# Fitting a helical minibinder to a polar, positively charged site

A surface rich in arginine, lysine, serine and glutamine poses a chemical problem for a binder. Water already suits these groups, so any side chain that displaces it must offer a hydrogen bond, an opposite charge or close packing in return. The site considered here is of this kind, and spans helices, strands and a loop of a TonB C-terminal domain-containing protein from a Flavobacteriales bacterium.

Target sequence: MDLRKMKYALLLLLASISSFSFAQKKELIQDKEAILARAAEVFDASLRPGSEVYEAVIAENLIGRYVLQVSFRDKGDISSVFVVDATDHDIRSQNRFKDLVHQCRMPFKMPKGRQYRSEHTFDLNSISR

Starting minibinder, 63 residues: PAAPIAEPRRYFERDLRDLENNLRRLRERPEQDGAREAAAEVEQNIVTLKREYRERIAALRAQ

Structure prediction before any mutation:
Amino acid sequence: MDLRKMKYALLLLLASISSFSFAQKKELIQDKEAILARAAEVFDASLRPGSEVYEAVIAENLIGRYVLQVSFRDKGDISSVFVVDATDHDIRSQNRFKDLVHQCRMPFKMPKGRQYRSEHTFDLNSISR
Amino acid sequence: PAAPIAEPRRYFERDLRDLENNLRRLRERPEQDGAREAAAEVEQNIVTLKREYRERIAALRAQ
């Protein structure tokens, strides 16, 4: 390995480290409609293979179709999960899925001193198993 | 024998605490857009949660 190739490899490593540091910053989203749209995208992604929620739903054989009202804190954590509607479900699945949603965190921040809420439909019965 | 009721109580107590905290925060900033409507909805959610819990406990005791 010549010295020039080693220098380039070191530069690539340093660039990768800088990208990690930048990627840890949470975006602040101030517009209500943008906040709710982004939250819906996060919840949709939570039911795709590879997400922690999806994997738990599969591993624990959770069932049901749920309409949940979810409240957020400014740092993106969830302050409440309320079941508006539940169909084709059982109580164990409902309670466990509420826990899973309550543990979700938005990868963005919201204005301090406000409380945003979303209503989202999670259909566990239609996901690929 | 207390375990069959302890789990429904745990979920109820957490959910109620969360909703009551949300209601308090909404009432602290009533000028926030939509805060009065959201507070009314949270109040109704608390009423519904309490009713469903009472029904669940009654059903368990009838077993």
């Amino acid at each position: 390995m010549d010295l020039r190739k080693m220098k380039y490899a070191l530069l690539l490593l340093l660039a990768s480290i800088s990208s990690f540091s930048f990627a840890q910053k949470k975006e602040l989203i101030q517009d209500k409609e943008a906040i709710l749209a982004r939250a819906a995208e996060v919840f949709d992604a939570s039911l795709r293979p590879g997400s922690e929620v999806y994997e738990a739903v599969i591993a624990e054989n959770l069932i049901g179709r749920y309409v949940l009202q979810v409240s957020f804190r400014d740092k993106g954590d969830i302050s409440s999960v309320f079941v508006v509607d539940a169909t084709d479900h059982d109580i164990r699945s409902q309670n466990r899925f509420k826990d899973l949603v309550h543990q979700c965190r938005m990868p963005f921040k919201m204005p301090k001193g406000r409380q945003y809420r979303s209503e989202h439909t999670f259909d566990l019965n239609s996901i690929s198993r | 024998p207390a375990a069959p009721i302890a789990e429904p109580r745990r979920y109820f107590e957490r959910d109620l605490r969360d909703l009551e905290n949300n209601l308090r925060r909404l009432r602290e900033r009533p000028e926030q857009d939509g805060a009065r409507e959201a507070a009314a909805e949270v109040e109704q959610n608390i009423v519904t949660l309490k009713r469903e819990y009472r029904e669940r406990i009654a059903a368990l005791r009838a077993q």

All structures and binding effects described here are computed, not measured. Each step edits the working design, meaning the best binder so far, and is compared with it. Residues belong to the binder unless marked as the target's.

## Step 1: Tyr11→Asn

In the Tyr11→Asn variant, predicted recognition of the target is far poorer than in the starting design. Tyr11, on helix 1, lies against target Asn95 and Asp99 and hydrogen-bonds to the latter. Asparagine is polar but much shorter, and probably cannot do both jobs. The variant cannot be placed reliably on the target, and Tyr11 stays.

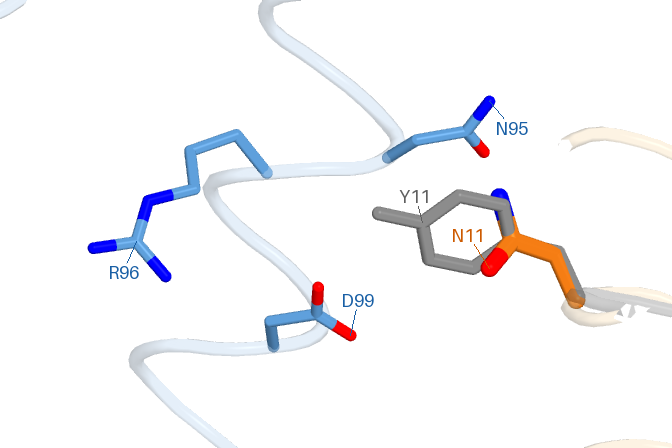
Tyr11→Asn laid onto the earlier pose, with the old side chain gray, the new one orange, and target Asn95, Arg96 and Asp99 blue. Only one of the repeated predictions is pictured each time, with dashes for its possible hydrogen bonds; the discussion ignores those that don't recur across predictions.

## Step 2: Tyr11→Ala

Introducing Tyr11→Ala greatly decreases the binder's predicted affinity. Alanine removes both the ring and the hydroxyl, and again no dependable binding geometry emerges. Together, these small replacements suggest that the tyrosine anchors helix 1, and it is retained.

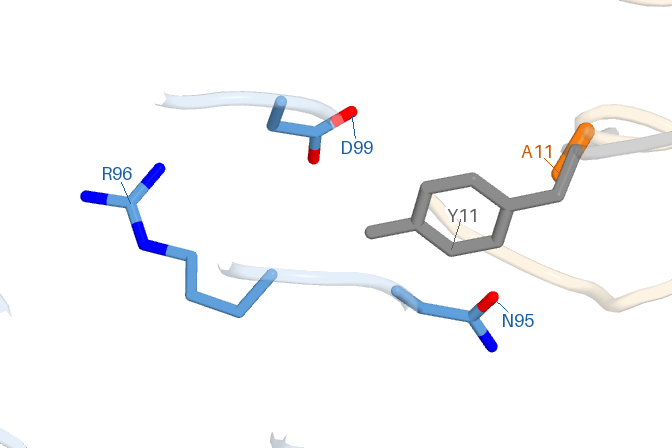
Tyr11→Ala laid onto the earlier pose, beside target Asn95, Arg96 and Asp99.

## Step 3: Arg25→Phe

The prediction for Arg25→Phe is a large gain in affinity. Arg25, on helix 1, holds a positive charge close to target Arg73. Phenylalanine instead rests against target Gly113, Arg114 and Gln115, so the gain plausibly combines relief of repulsion with new packing. Phe25 enters the working design.

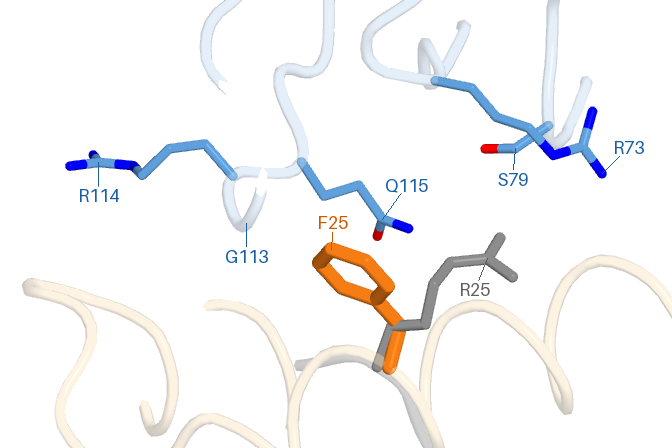
Arg25→Phe among target Arg73, Ser79, Gly113, Arg114 and Gln115.

## Step 4: Asp18→Gln + Asn22→Glu

If Asp18→Gln + Asn22→Glu is made, the binder is expected to bind worse. On helix 1, position 18 trades its hydrogen bond to target His102 for one to the backbone of target Val81. Glu22 forms a salt bridge with target Arg73 but lacks the asparagine's hydrogen bonds to target Ser80 and Gln115. Tyr11 also loses target Asp99, suggesting that the helix shifts. Neither edit is kept.

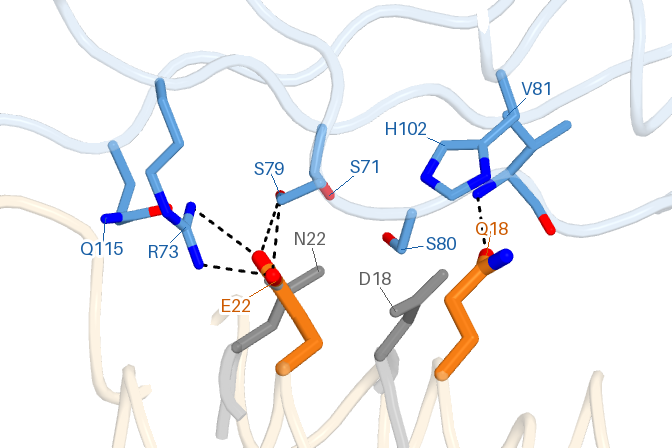
Asp18→Gln + Asn22→Glu with target Arg73, Ser79, Ser80, Val81, His102 and Gln115.

## Step 5: Asp18→Glu + Gln32→Asp

In the Asp18→Glu + Gln32→Asp variant, modelled recognition is poorer than in the working design. Glu18 still hydrogen-bonds to target His102 but leaves target Ser79, while Asp32, in the loop, pairs with target Arg114. Meanwhile Arg14 comes away from target His102, and Phe25 from target Arg114. The new contacts may displace existing ones, and both edits are dropped.

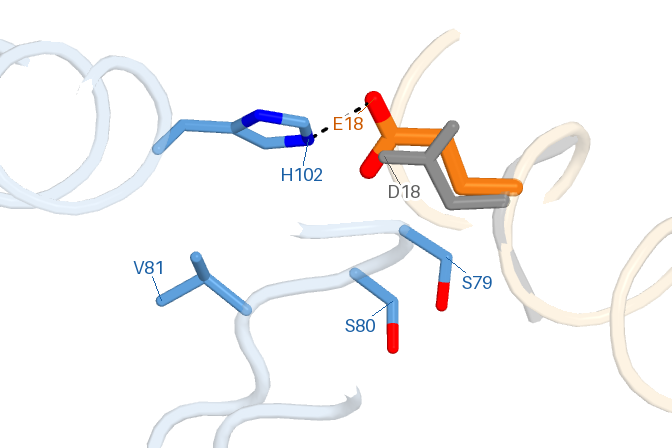
Asp18→Glu beside target Ser79, Ser80, Val81 and His102.

## Step 6: Asn22→His + Phe25→Trp

Introducing Asn22→His + Phe25→Trp sharply decreases predicted affinity. Asn22 hydrogen-bonds to target Ser79, Ser80 and Gln115, and Phe25 packs one turn away. Enlarging both may crowd this patch, but the variant's placement is too uncertain to show that. The working design is unchanged.

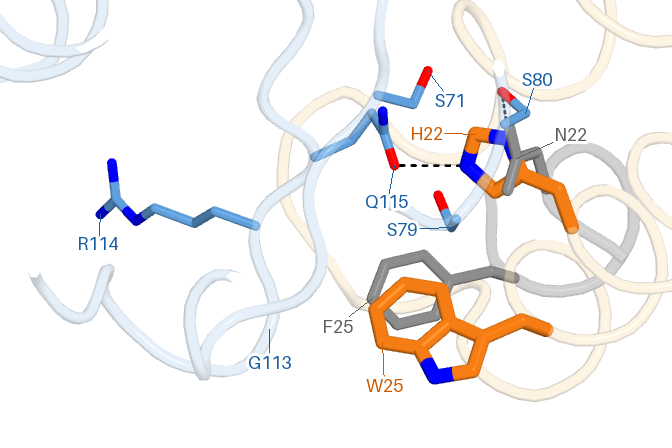
Asn22→His + Phe25→Trp with target Ser71, Ser79, Ser80, Gly113, Arg114 and Gln115.

## Step 7: Glu41→Lys + Leu49→Asp

Glu41→Lys + Leu49→Asp is computed to be strongly affinity-reducing. On helix 2, Glu41 forms a salt bridge with target Arg117, and Leu49 grazes target Phe82. The variant has no trustworthy pose. Lysine would presumably repel the arginine, and aspartate is a poor helix former, so either could contribute. Both are discarded.

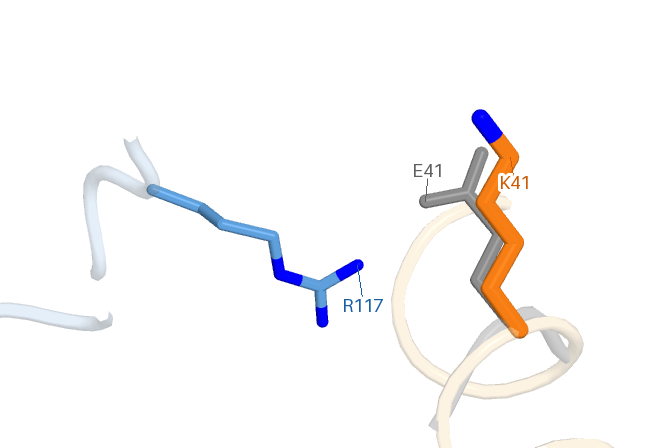
Glu41→Lys laid onto the earlier pose, next to target Arg117.

## Step 8: Tyr11→Trp

If Tyr11→Trp is made, binding is predicted to weaken. Tryptophan still lies against target Asn95 and Asp99, but the hydrogen bond to the aspartate disappears, and Arg14 loses contact with target His102. The penalty is milder than with asparagine or alanine, suggesting that a ring supplies part of what tyrosine offers. Tyr11 remains.

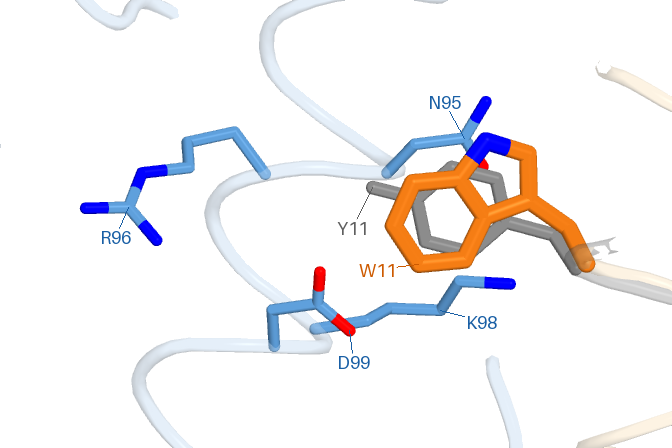
Tyr11→Trp beside target Asn95, Arg96, Lys98 and Asp99.

## Step 9: Asn22→Glu + Ala38→Asp

In the Asn22→Glu + Ala38→Asp variant, predicted recognition improves over the working design. Glu22 gives up hydrogen bonds to target Ser79 and Gln115, but bonds to target Ser71 and Ser80 and forms a salt bridge with target Arg117. On helix 2, Asp38 settles against that arginine, which alanine only brushed, and Val42 joins it.

Acids around a positive side chain are a plausible source of the gain, though neither edit is tested alone. In step 4, Glu22 has a different companion edit and pairs with a different arginine, so context seems to matter. Both edits are carried forward.

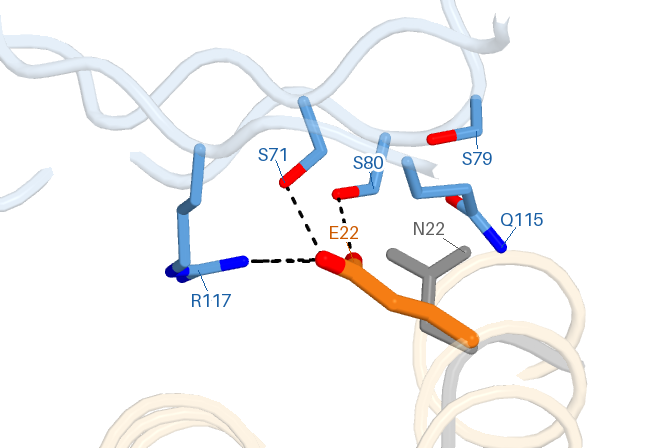
Asn22→Glu among target Ser71, Ser79, Ser80, Gln115 and Arg117.

## Step 10: Tyr11→His + Gln32→Leu

Introducing Tyr11→His + Gln32→Leu decreases computed affinity. Histidine keeps the hydrogen bond to target Asp99 but no longer packs against it, the reverse of tryptophan. Leucine still touches target Arg114, but its side chain cannot replace glutamine's hydrogen bond to the backbone of target Gln115. Either loss may matter, and neither edit is adopted.

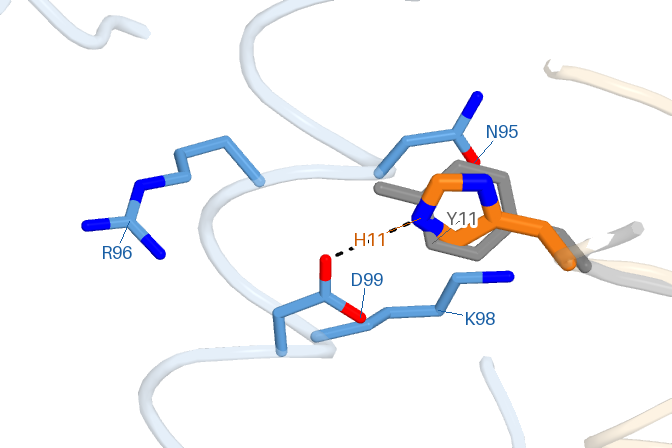
Tyr11→His beside target Asn95, Arg96, Lys98 and Asp99.

## Step 11: Asp33→Asn + Glu41→Leu + Leu49→Glu

The prediction for Asp33→Asn + Glu41→Leu + Leu49→Glu is a large loss of affinity. Leu41 rests on target Arg117 without the former salt bridge or the hydrogen bond to target Gln69. Glu49 brings a charge against the nonpolar ring of target Phe82, and loop position 33 loses its faint contact with target Lys32. Polarity appears mismatched along helix 2, and all three edits are dropped.

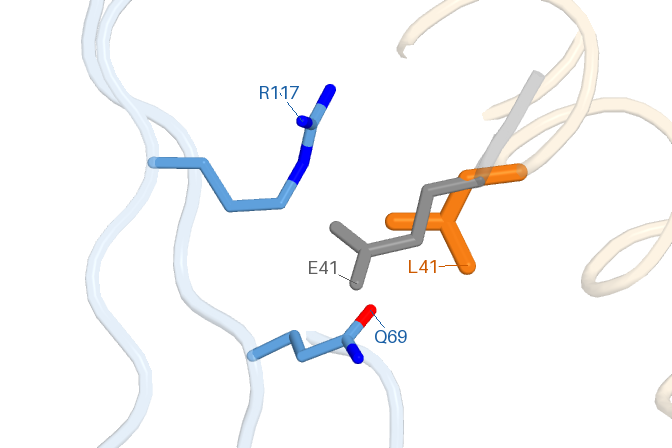
Glu41→Leu with target Gln69 and Arg117.

## Step 12: Phe25→Leu + Glu41→Arg

If Phe25→Leu + Glu41→Arg is made, the binder is expected to bind less well. Leucine scarcely reaches target Gln115, whereas phenylalanine covers both it and target Arg114. Arg41 replaces an attraction to target Arg117 with a like charge. Reduced packing and repulsion are both likely costs, and the working design stands.

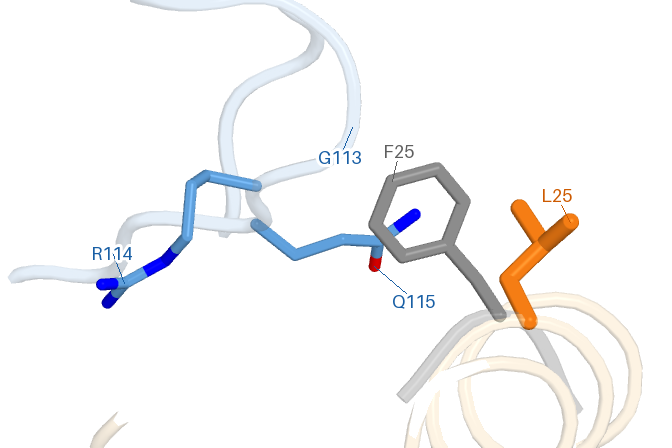
Phe25→Leu beside target Gly113, Arg114 and Gln115.

## Step 13: Gln32→Tyr

In the Gln32→Tyr variant, modelled recognition is poorer. Tyrosine preserves the contact with target Arg114 and the hydrogen bond to the backbone of target Gln115, so local contacts do not explain the result. Asp38 and Val42 come away from target Arg117, which may indicate an indirect cost. Gln32 stays.

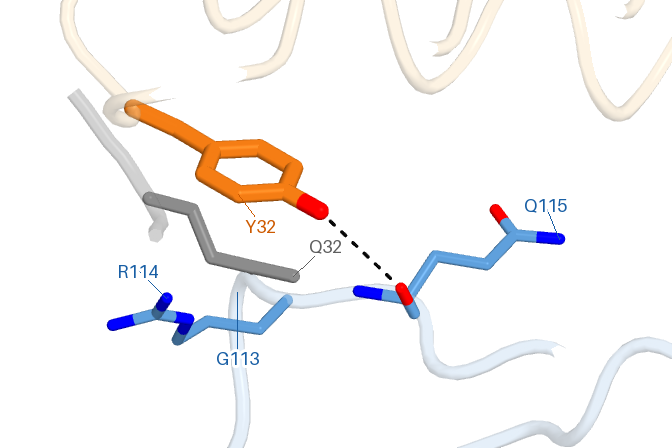
Gln32→Tyr with target Gly113, Arg114 and Gln115.

## Step 14: Pro8→Glu + Arg29→His + Glu41→Asn

Introducing Pro8→Glu + Arg29→His + Glu41→Asn increases predicted affinity. On helix 1, Glu8 hydrogen-bonds to target Asn95, where proline made no lasting contact. His29, in the loop, only skims target Gly113, as arginine did. Asn41 gives up target Gln69 and swaps the salt bridge with target Arg117 for a hydrogen bond, while removing a negative charge near target Glu119.

Elsewhere, Asp33 gains a salt bridge and a backbone hydrogen bond with target Lys32, and Arg56 meets target Ile91. The credit cannot be divided, and all three edits join the working design.

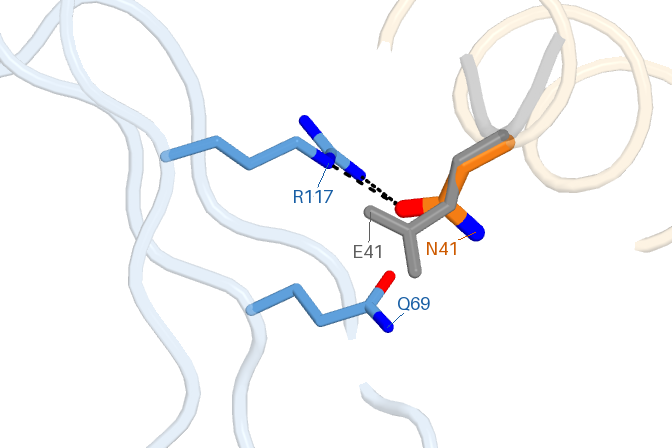
Glu41→Asn with target Gln69 and Arg117.

## Step 15: Asp15→His + Arg56→Phe

Asp15→His + Arg56→Phe is predicted to be strongly affinity-reducing. Asp15, on helix 1, forms a salt bridge with target Lys98, which the largely neutral histidine merely touches. On helix 2, Phe56 fails to keep the contact with target Ile91, and Asp33 also loses its salt bridge. Lost charge pairing probably contributes, and both edits are set aside.

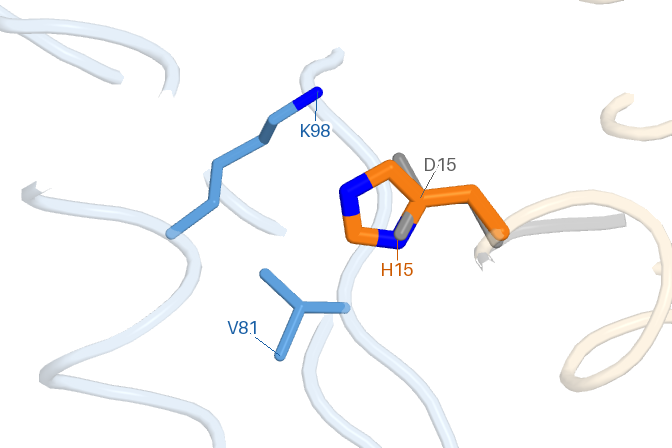
Asp15→His beside target Val81 and Lys98.

## Step 16: Gln32→Met + Asp38→Phe

If Gln32→Met + Asp38→Phe is made, binding is expected to be far weaker. The binder adopts a different pose. Met32 leaves target Arg114 for target Phe82, and Phe38 leaves target Arg117 for target Gln69, Phe82, Val83 and Val84. The nonpolar side chains may draw the binder toward a greasier patch at the expense of its polar fit. Neither is retained.

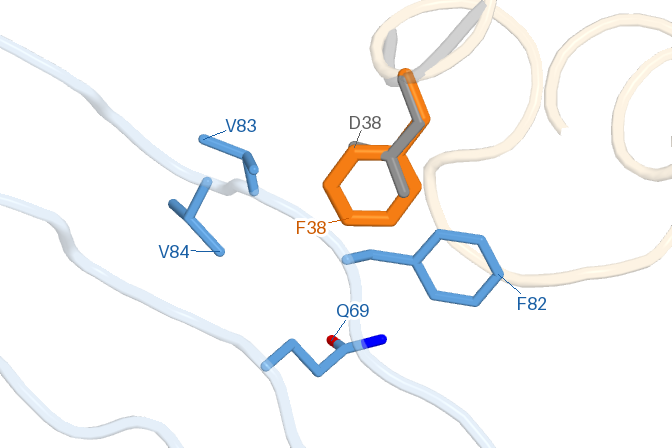
Asp38→Phe, with the old binder laid onto the new pose, near target Gln69, Phe82, Val83 and Val84.

## Step 17: Phe25→Asn + Gln32→Ser + Val42→Gln

In the Phe25→Asn + Gln32→Ser + Val42→Gln variant, predicted recognition is poorer. Asn25 makes none of the ring's contacts. Ser32 exchanges packing against target Arg114 for a hydrogen bond to the backbone of target Gly113, and Gln42 hydrogen-bonds to target Arg117 where valine packed. These bonds apparently do not repay the lost packing and the weakened contact of Asp33 with target Lys32. The edits are dropped.

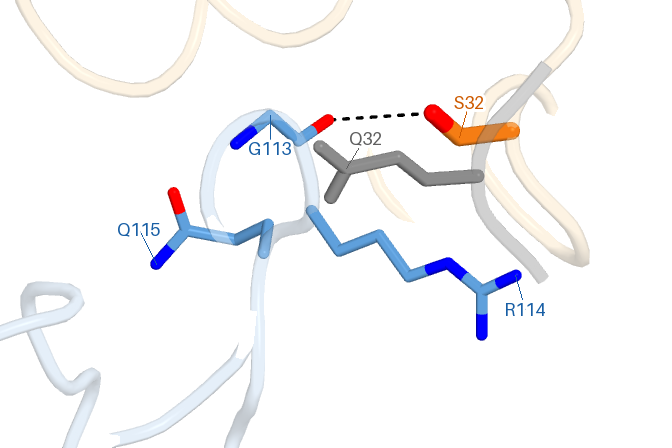
Gln32→Ser with target Gly113, Arg114 and Gln115.

## Step 18: Glu8→Lys + Val42→Glu

Introducing Glu8→Lys + Val42→Glu greatly decreases modelled affinity. Lys8 loses the hydrogen bond to target Asn95 and adds positive charge near a basic site. Glu42 gains a salt bridge with target Arg117, but Glu22 and Asp38 already flank that residue, so the acids may repel each other. Asp33 also releases target Lys32. Neither edit is kept.

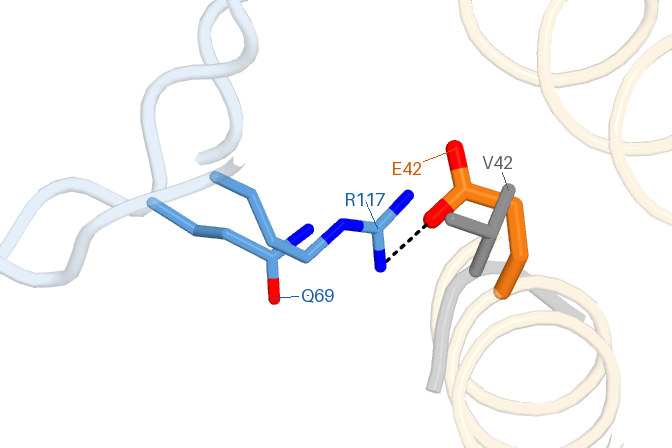
Val42→Glu with target Gln69 and Arg117.

## The resulting design

The best design overall comes from step 14 and is predicted to bind far better than the start, with a confidently modelled interface. It carries Pro8→Glu + Asn22→Glu + Arg25→Phe + Arg29→His + Ala38→Asp + Glu41→Asn.

Final sequence: PAAPIAEERRYFERDLRDLENELRFLREHPEQDGAREDAANVEQNIVTLKREYRERIAALRAQ

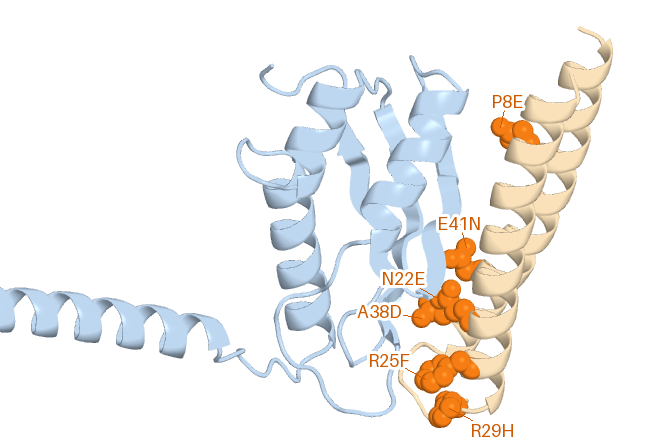
The whole final complex, with the target pale blue, the binder pale orange, and side chains that differ from the start as orange spheres.

## What this target wants from a binder

The predictions favor two aromatic anchors on helix 1, each supported by single edits: Tyr11, which both packs and hydrogen-bonds at target Asp99, and Phe25, against target Arg114 and Gln115. With less certainty, since the edits come in groups, they favor acids along that helix: Glu8 at target Asn95, Asp15 at target Lys98, Asp18 at target His102, and Glu22 at target Ser71, Ser80 and Arg117.

Around target Arg117, helix 2 does best with a mixture of acidic Asp38, neutral polar Asn41 and nonpolar Val42. The loop favors glutamine at position 32. Arg14, Asn45 and Thr48 also line the interface, but are never varied.

The predictions disfavor small side chains at position 11, positive charge at 25 and probably at 8 and 41, and bulky nonpolar groups at 32 and 38 together. Acids at 42 and 49 are also suspect. A new salt bridge or hydrogen bond should always be weighed against the contacts that disappear with it.